Replacements in a nanobody against a DUF6950 domain-containing protein

The target was a DUF6950 domain-containing protein from Methylocella silvestris.

Target sequence: MTLEDYLRAAAARPFRWGECDCCLFVADWIKAVHGFDVANGWRGAYSDERGARRALVMSGGLVRLMSLRMQAHGLAPTDTPRPGDIGVVEATAGATAAIRGGRGWICKTPEGIGASPFRVIGAWSI

Starting nanobody, numbered sequentially along the chain: QVQLQESGGGLVQPGGSLRLSCAASGTDISYYTIGWYRQAPGKERELVASIFENDITAYAESVEGRFTISRDNVKNTLYLQMNSLKPEDTAMYYCRDINGTSWGQGTQVTVSS

Here is the predicted structure of the unmutated complex.
Amino acid sequence: MTLEDYLRAAAARPFRWGECDCCLFVADWIKAVHGFDVANGWRGAYSDERGARRALVMSGGLVRLMSLRMQAHGLAPTDTPRPGDIGVVEATAGATAAIRGGRGWICKTPEGIGASPFRVIGAWSI
Amino acid sequence: QVQLQESGGGLVQPGGSLRLSCAASGTDISYYTIGWYRQAPGKERELVASIFENDITAYAESVEGRFTISRDNVKNTLYLQMNSLKPEDTAMYYCRDINGTSWGQGTQVTVSS
């Protein structure tokens, strides 16, 4: 599955915390590429933004959680992310999971899916 | 953060056309996915068209085939060409960085006989 095909499919799904949100958007992409689920145990564990934030705080923050999940699945960090790689970026509302696009980082929000030139905090090869 | 200003709205008869403009300042819009949204009185705001940094476009089903989003990187401006306008297209129209946090003043489109 190409990144473009994935993005088109993901845009058709409504944003919903705990089912199809900013973090699960990235986890679903990894699952489409590799067949394993880095978000196992998270799906359905929260149902709104406050619940999602609380779960992340309890896990030590998004960057730490992503690092542990990537390491557990053998996905290497990278300093030179390419289109289709994933990361954690400094979006307007804080640290957010994202997919690397051609010129920016692609996020899913309640307002849509789109790229912005966010500063990367950490990135992994997929 | 990119600063965007909407313009080009107006009163038009059904079947008519308008071109909305979204002038950007502060940064190069070619790095952003920008969307056009609309909000009719008493309704939720909805995304009607978007253009990605690689120029891939997407449209709401209700406007596909009638609306065209485009970008002029020289002028740092986006456009929404709206053809075959219907009364249900009447709304305040906004352009916005998909990942942004604020809304502009918008530009009013009124389709009425």
């Amino acid at each position: 599955m190409t990144l473009e095909d994935y993005l088109r499919a993901a845009a058709a799904r409504p944003f919903r915390w705990g089912e199809c949100d900013c973090c699960l958007f990235v986890a679903d992409w990894i699952k489409a590429v590799h067949g394993f689920d880095v978000a196992n145990g998270w799906r359905g564990a929260y149902s709104d933004e406050r619940g999602a934030r609380r779960a992340l705080v309890m896990s030590g923050g998004l960057v730490r959680l992503m690092s542990l999940r990537m390491q557990a699945h053998g996905l290497a960090p990278t300093d030179t992310p390419r289109p289709g790689d994933i990361g954690v970026v400094e979006a307007t509302a804080g640290a957010t999971a994202a997919i690397r696009g051609g010129r920016g980082w692609i996020c899913k929000t309640p307002e849509g899916i789109g790229a912005s030139p966010f500063r990367v905090i950490g990135a992994w090869s997929i | 953060q990119v600063q965007l200003q909407e313009s080009g709205g107006g009163l038009v008869q059904p079947g008519g056309s308008l071109r909305l403009s979204c002038a950007a300042s502060g940064t190069d819009i070619s790095y952003y996915t920008i969307g056009w949204y609309r909000q009719a009185p008493g309704k939720e705001r909805e995304l009607v068209a978007s253009i990605f940094e690689n120029d891939i476009t997407a449209y709401a089903e209700s406007v596909e085939g009638r609306f065209t989003i485009s970008r002029d990187n020289v002028k740092n401006t986006l456009y929404l060409q709206m053809n075959s306008l219907k009364p249900e297209d009447t709304a305040m129209y906004y352009c916005r960085d998909i990942n942004g946090t604020s809304w502009g003043q918008g530009t009013q489109v009124t389709v009425s006989s």

All structures and binding outcomes here were predicted by computer, and none was measured.

The first variant, Y31F+N99E, sent computed binding far below that of the starting nanobody, which remained the incumbent, or best design so far. In CDR1, Y31 had hydrogen-bonded to target R103, and in CDR3, N99 had hydrogen-bonded to target S116 and the G114 backbone. The pair removed a hydroxyl and added a charge, leaving no reliable pose.

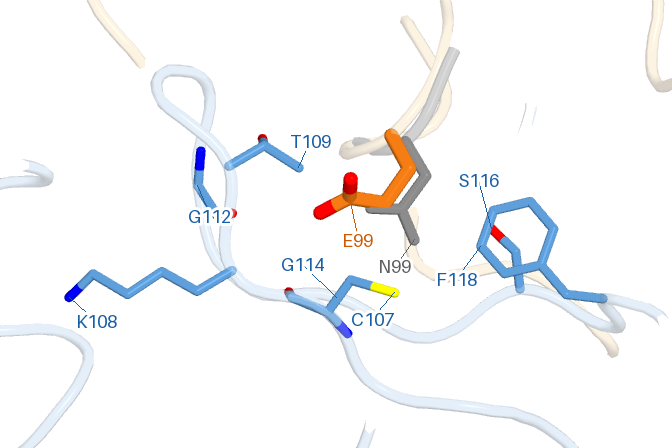
N99E (old side chain gray, new orange) is overlaid on the earlier pose near target G114, S116 and F118 (blue). The close-ups each come from a single predicted structure, whose polar contacts are dashed; the text follows the consensus of the predictions, so the two can differ.

N99E alone also reduced predicted binding sharply, again without a trustworthy pose, so it sufficed for a large loss. Glutamate's side chain cannot donate a hydrogen bond as asparagine's can, and its charge probably suited the neighborhood of target F118 poorly.

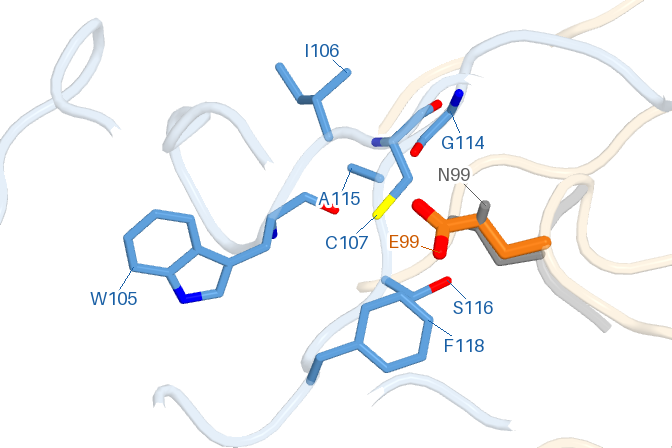
N99E is overlaid on the earlier pose among target C107, G114, S116 and F118.

With N99L, predicted binding was essentially unchanged, and the incumbent stayed. Leucine gave up the hydrogen bonds but lay against target C107, G114, A115 and F118. Nonpolar contact apparently made up for the polar contacts lost.

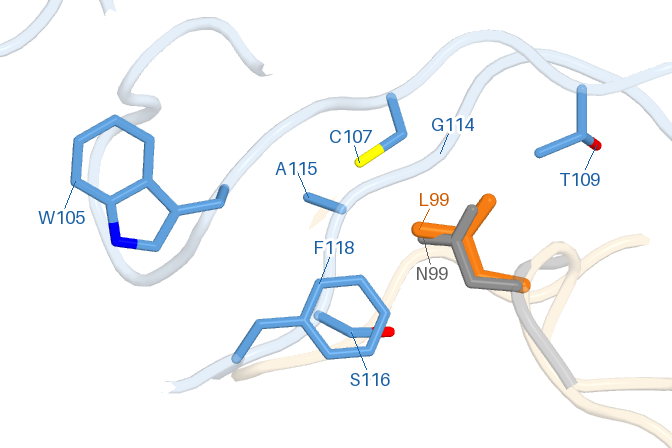
N99L is shown with target C107, G114, A115 and F118.

E53T+I98M came out far behind in the prediction. E53 in CDR2 had hydrogen-bonded to the backbone of target G102 and rested against R103, while I98 in CDR3 had covered the target strand at G112, I113 and G114. The variant could not be placed with confidence, and neither replacement could be singled out.

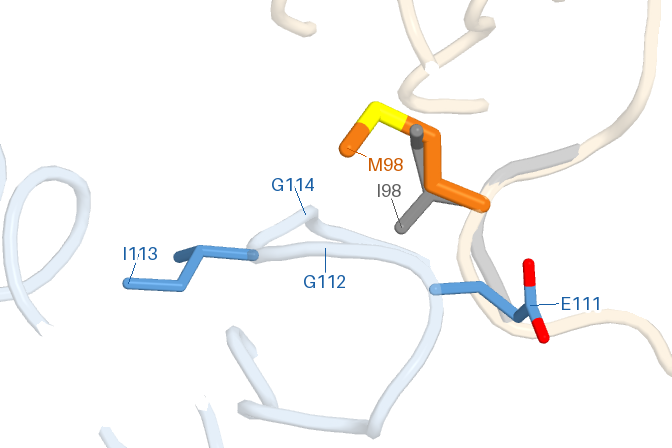
I98M is overlaid on the earlier pose beside target G112, I113 and G114.

For I56F+I98L, computed binding went down steeply. I56 in CDR2 had touched E4 on a target helix, and I98 the glycine-rich strand. Both new residues were hydrophobic, yet no dependable pose emerged, suggesting that shape mattered at one or both sites.

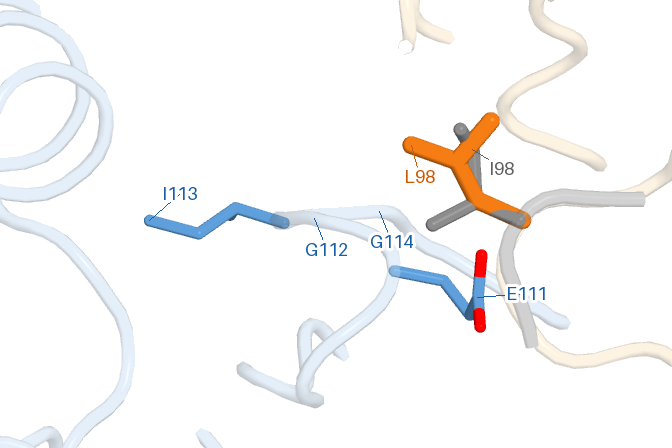
I98L is shown along target G112, I113 and G114.

Predicted binding was greatly reduced by D97S+I98A, and the binding mode became uncertain. D97 had hydrogen-bonded to target S116, next to the stretch covered by I98. Shortening both CDR3 side chains may have left too little to grip that strand.

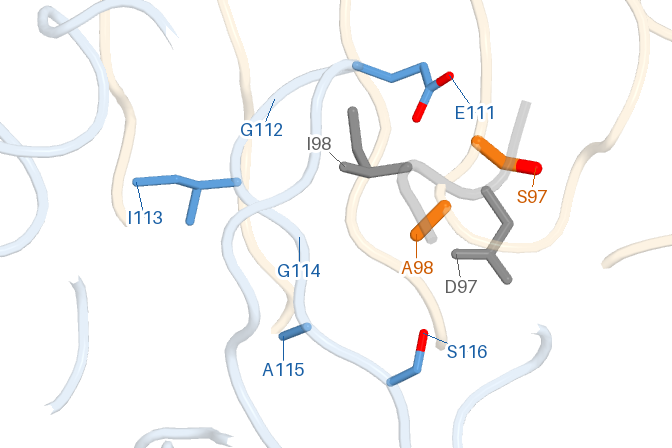
D97S and I98A are shown with the target strand from G112 to S116.

N99L+T101S came out ahead in the prediction and became the incumbent. L99 again met target C107, G114, A115 and F118, while S101 only grazed target T92, which threonine had leaned on. Binder F52 lost contact with target G114. Since N99L alone had been neutral, serine appeared to help in leucine's company, though the contacts did not show why.

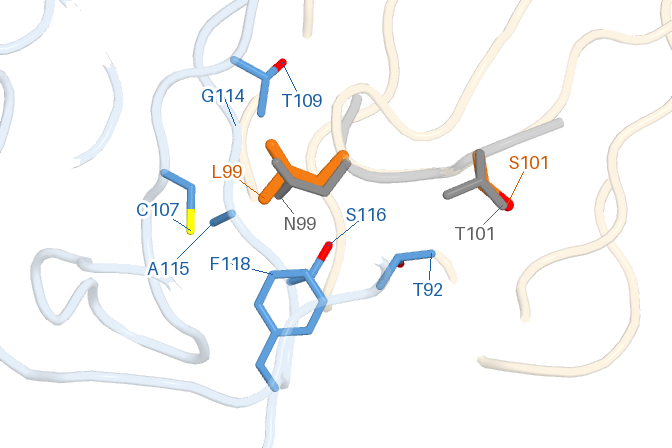
N99L and T101S are shown with target T92, C107, G114 and F118.

Computed binding went down with L99N+S101Y. Asparagine recovered its hydrogen bonds to target G114 and S116, and tyrosine rested on target T92. Elsewhere, binder W103 reached target E111 and I56 left target E4. Because asparagine and leucine had earlier been comparable, the bulky tyrosine was the likelier cause, although it was not isolated.

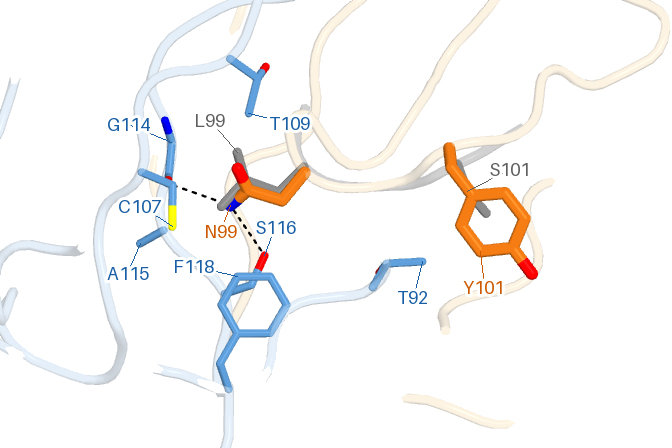
L99N and S101Y are shown with target T92, G114, S116 and F118.

E53R+I56L reduced predicted binding heavily and gave no credible pose. Arginine put a positive charge where E53 had lain against target R103, which could have been repulsive. Leucine also changed the branching of the side chain facing target E4, so the cause stayed unresolved.

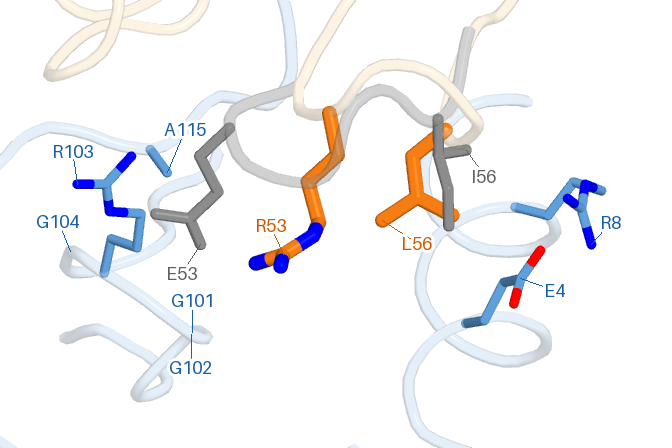
E53R and I56L are overlaid on the earlier pose near target E4, R8, G102 and R103.

The single CDR2 replacement F52L came out far behind in the prediction. Phenylalanine had sat against target I113, whereas leucine touched G114 instead, and binder E53 picked up target G101. Losing the hydrophobic contact with I113 may have been costly in this background.

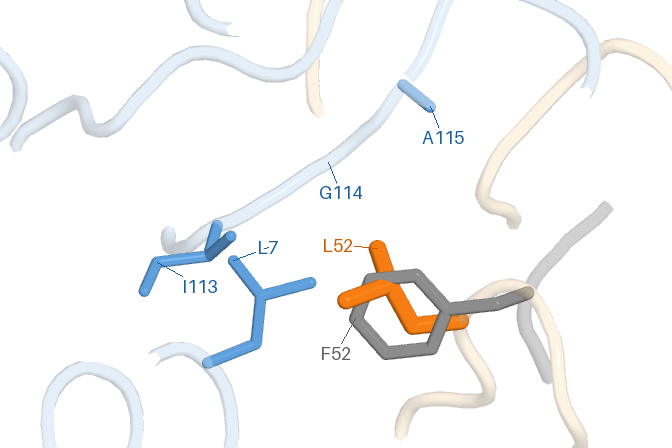
F52L is shown with target L7, I113 and G114.

Y31D+A58V improved predicted binding and took over as the incumbent. D31 replaced tyrosine's hydrogen bond to target R103 with a salt bridge and still touched target P117. V58 in CDR2 brushed target R8 and A11, where alanine had made no lasting contact. Binder F52 regained target G114 and the T57 backbone bonded to target R8, while S30 and D97 lost hydrogen bonds to target R103 and S116, respectively. Either charge pairing or closer contact with the helix could have contributed.

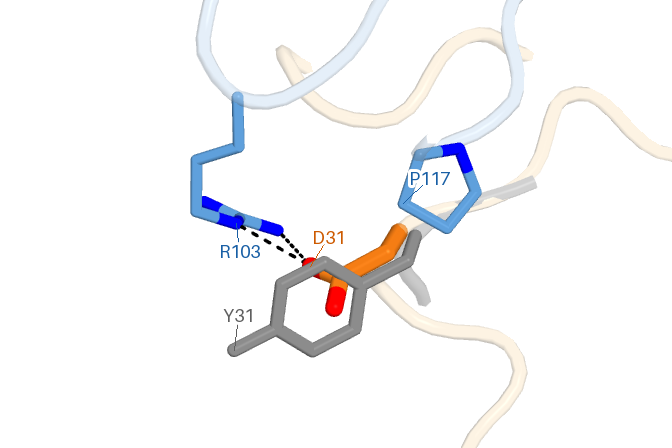
Y31D is shown with target R103 and P117.

With Y32I+T33I in CDR1, computed binding went down a long way and the pose was unresolved. Y32 had lain over target S116 and P117. T33 had touched target G114 and bonded to the A115 backbone through both its main chain and its hydroxyl. The isoleucines offered neither the ring nor that hydroxyl, and either loss may have mattered.

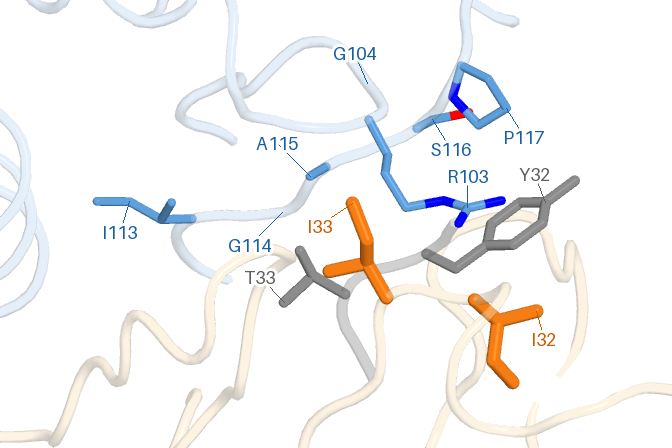
Y32I and T33I are shown with target G114, A115, S116 and P117.

D31F+L99V came out behind in the prediction. F31 lay against target R103 and P117 but could not form the salt bridge, and binder S30 bonded to R103 through its side chain instead of its backbone. The shorter V99 kept target G114 and F118 and gained T109, but lost C107 and A115. Both replacements plausibly contributed.

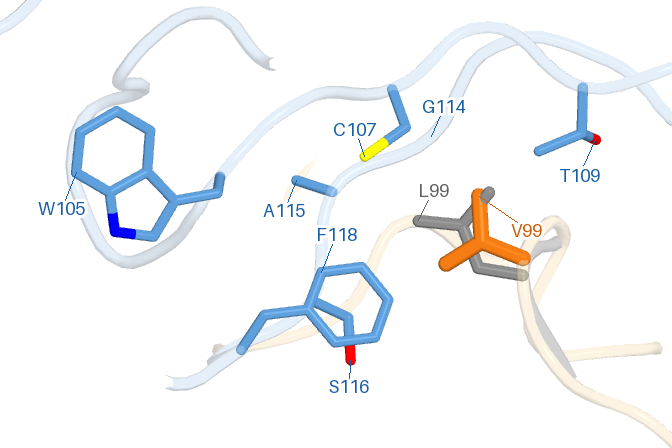
L99V is shown with target C107, T109, G114, A115 and F118.

F52L was tried again, now alongside D31 and V58, and computed binding went up, making this variant the incumbent. Leucine kept all of phenylalanine's target partners, L7, I113 and G114. Binder D28 gained a salt bridge to target R103, and E53 settled against target G101 and I106, although E53's bond to the R103 backbone and T57's bond to target R8 disappeared. The same replacement thus had opposite outcomes in two backgrounds, perhaps because only here did leucine reach L7 and I113.

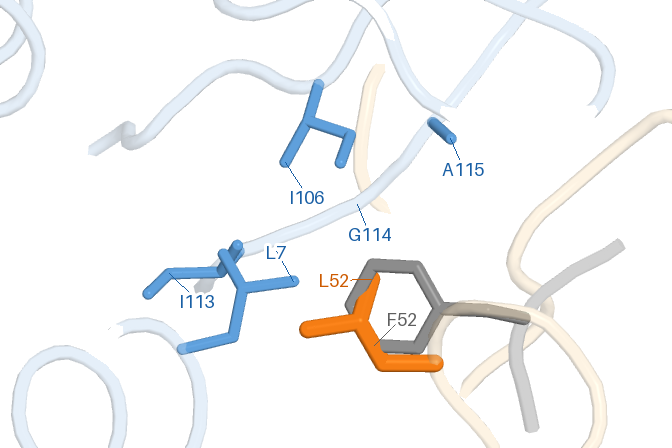
F52L is shown with target L7, I106, I113 and G114.

Predicted binding was much reduced for T33V+I98G, which had no convincing pose. Valine resembles threonine in shape but lacks the hydroxyl that had bonded to the target A115 backbone. Glycine removed the side chain covering target G112 to G114. Either could have loosened the hold on this strand.

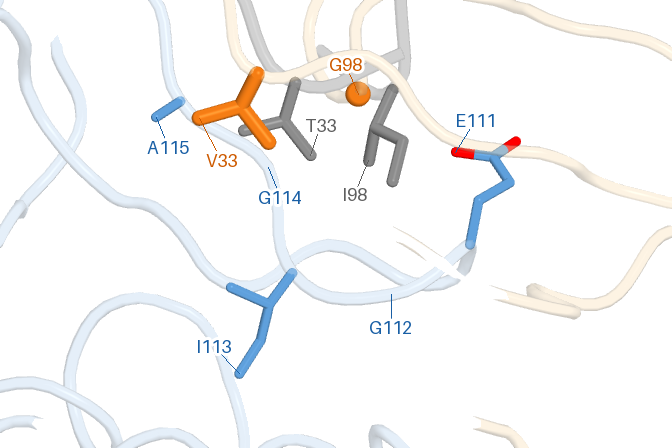
T33V and I98G are shown with the target strand from G112 to A115.

T33V+L99E likewise came out far behind in the prediction, with no settled pose. Besides removing the hydroxyl at 33, it put a carboxylate where leucine had nestled against target C107 and F118. Glutamate there had already been damaging alone, so this variant said little about valine.

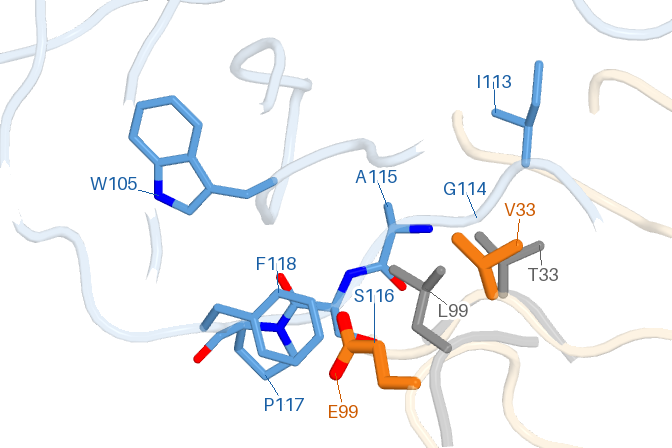
T33V and L99E are overlaid on the earlier pose near target G114, A115 and F118.

Computed binding went down sharply for I56L+G100M. I56 by then contacted target E4, L7 and R8, while G100 in CDR3 only skimmed target T92. No reliable pose remained. Leucine may have fitted the helix less well, or methionine may have crowded or stiffened the CDR3 loop.

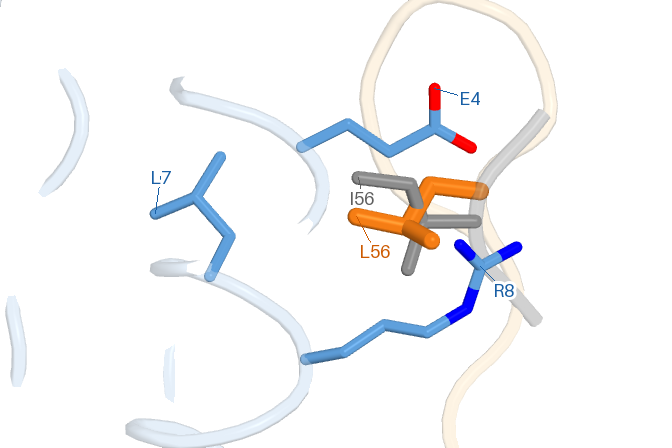
I56L is shown with target E4, L7 and R8.

D28K+Y32Q in CDR1 greatly reduced predicted binding. K28 made no stable contact where aspartate had paired with target R103, and Q32 only brushed target A115, S116 and P117, without tyrosine's packing. The D31 salt bridge, I56's contact with target L7 and D97's bond to target S116 also went. Charge reversal and loss of the ring may together have unsettled the wider interface.

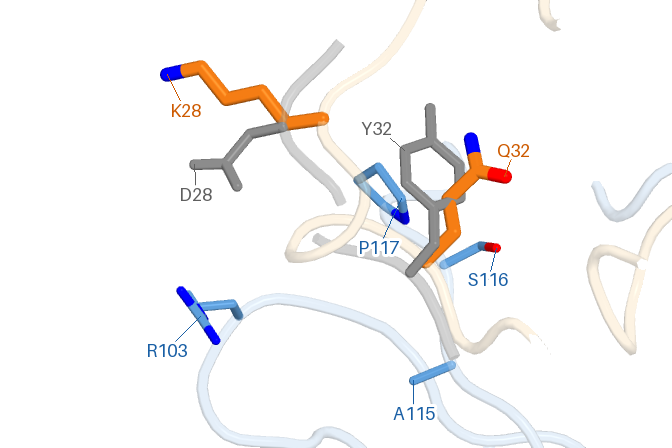
D28K and Y32Q are shown with target R103, A115, S116 and P117.

T33L+R96K came out far behind in the prediction and could not be confidently positioned. Leucine added bulk and removed the hydroxyl beside target A115. R96 in CDR3 had only grazed target E111, and lysine kept its charge, so position 33 seemed the likelier cause, though this was not tested separately.

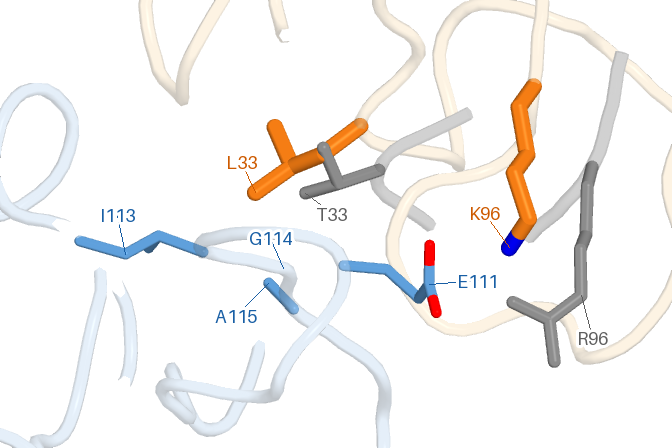
T33L and R96K are shown with target E111, G114 and A115.

The best design overall carried Y31D, F52L, A58V, N99L and T101S. Its predicted binding was far better than that of the start, and its interface was modelled with confidence.

Final sequence: QVQLQESGGGLVQPGGSLRLSCAASGTDISDYTIGWYRQAPGKERELVASILENDITVYAESVEGRFTISRDNVKNTLYLQMNSLKPEDTAMYYCRDILGSSWGQGTQVTVSS

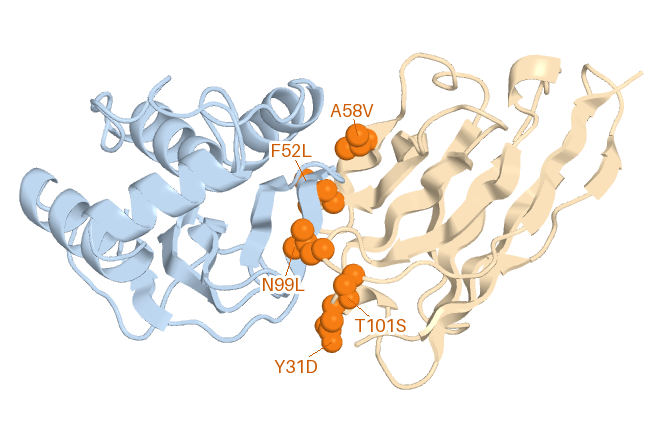
The final complex is shown with the target pale blue, the binder pale orange and side chains differing from the start as orange spheres.

The predictions favored a binder that held the target strand from G112 to S116, using T33 to bond to the A115 backbone, I98 to cover G112 to G114 and D97 to bond to S116. Binder Y32 lay over target S116 and P117, and framework Y37 bonded to the target E111 backbone. Every variant altering 32, 33 or 98 fell far behind, although each carried a second replacement. Position 99, near target C107 and F118, accepted leucine or asparagine, and leucine did best with a small serine at 101.

Around target R103, the predictions favored acidic side chains at binder 28 and 31, with E53 bonding to the nearby G102 backbone. Toward the target helix they favored nonpolar I56 and V58, plus leucine at 52 only in the background where it reached target L7 and I113. The clearest thing to avoid was glutamate at 99. On evidence from paired replacements, the predictions also disfavored positive charges at 28 or 53, loss of the hydroxyl at 33, reshaping of I56 or I98, and bulky residues at 100 or 101.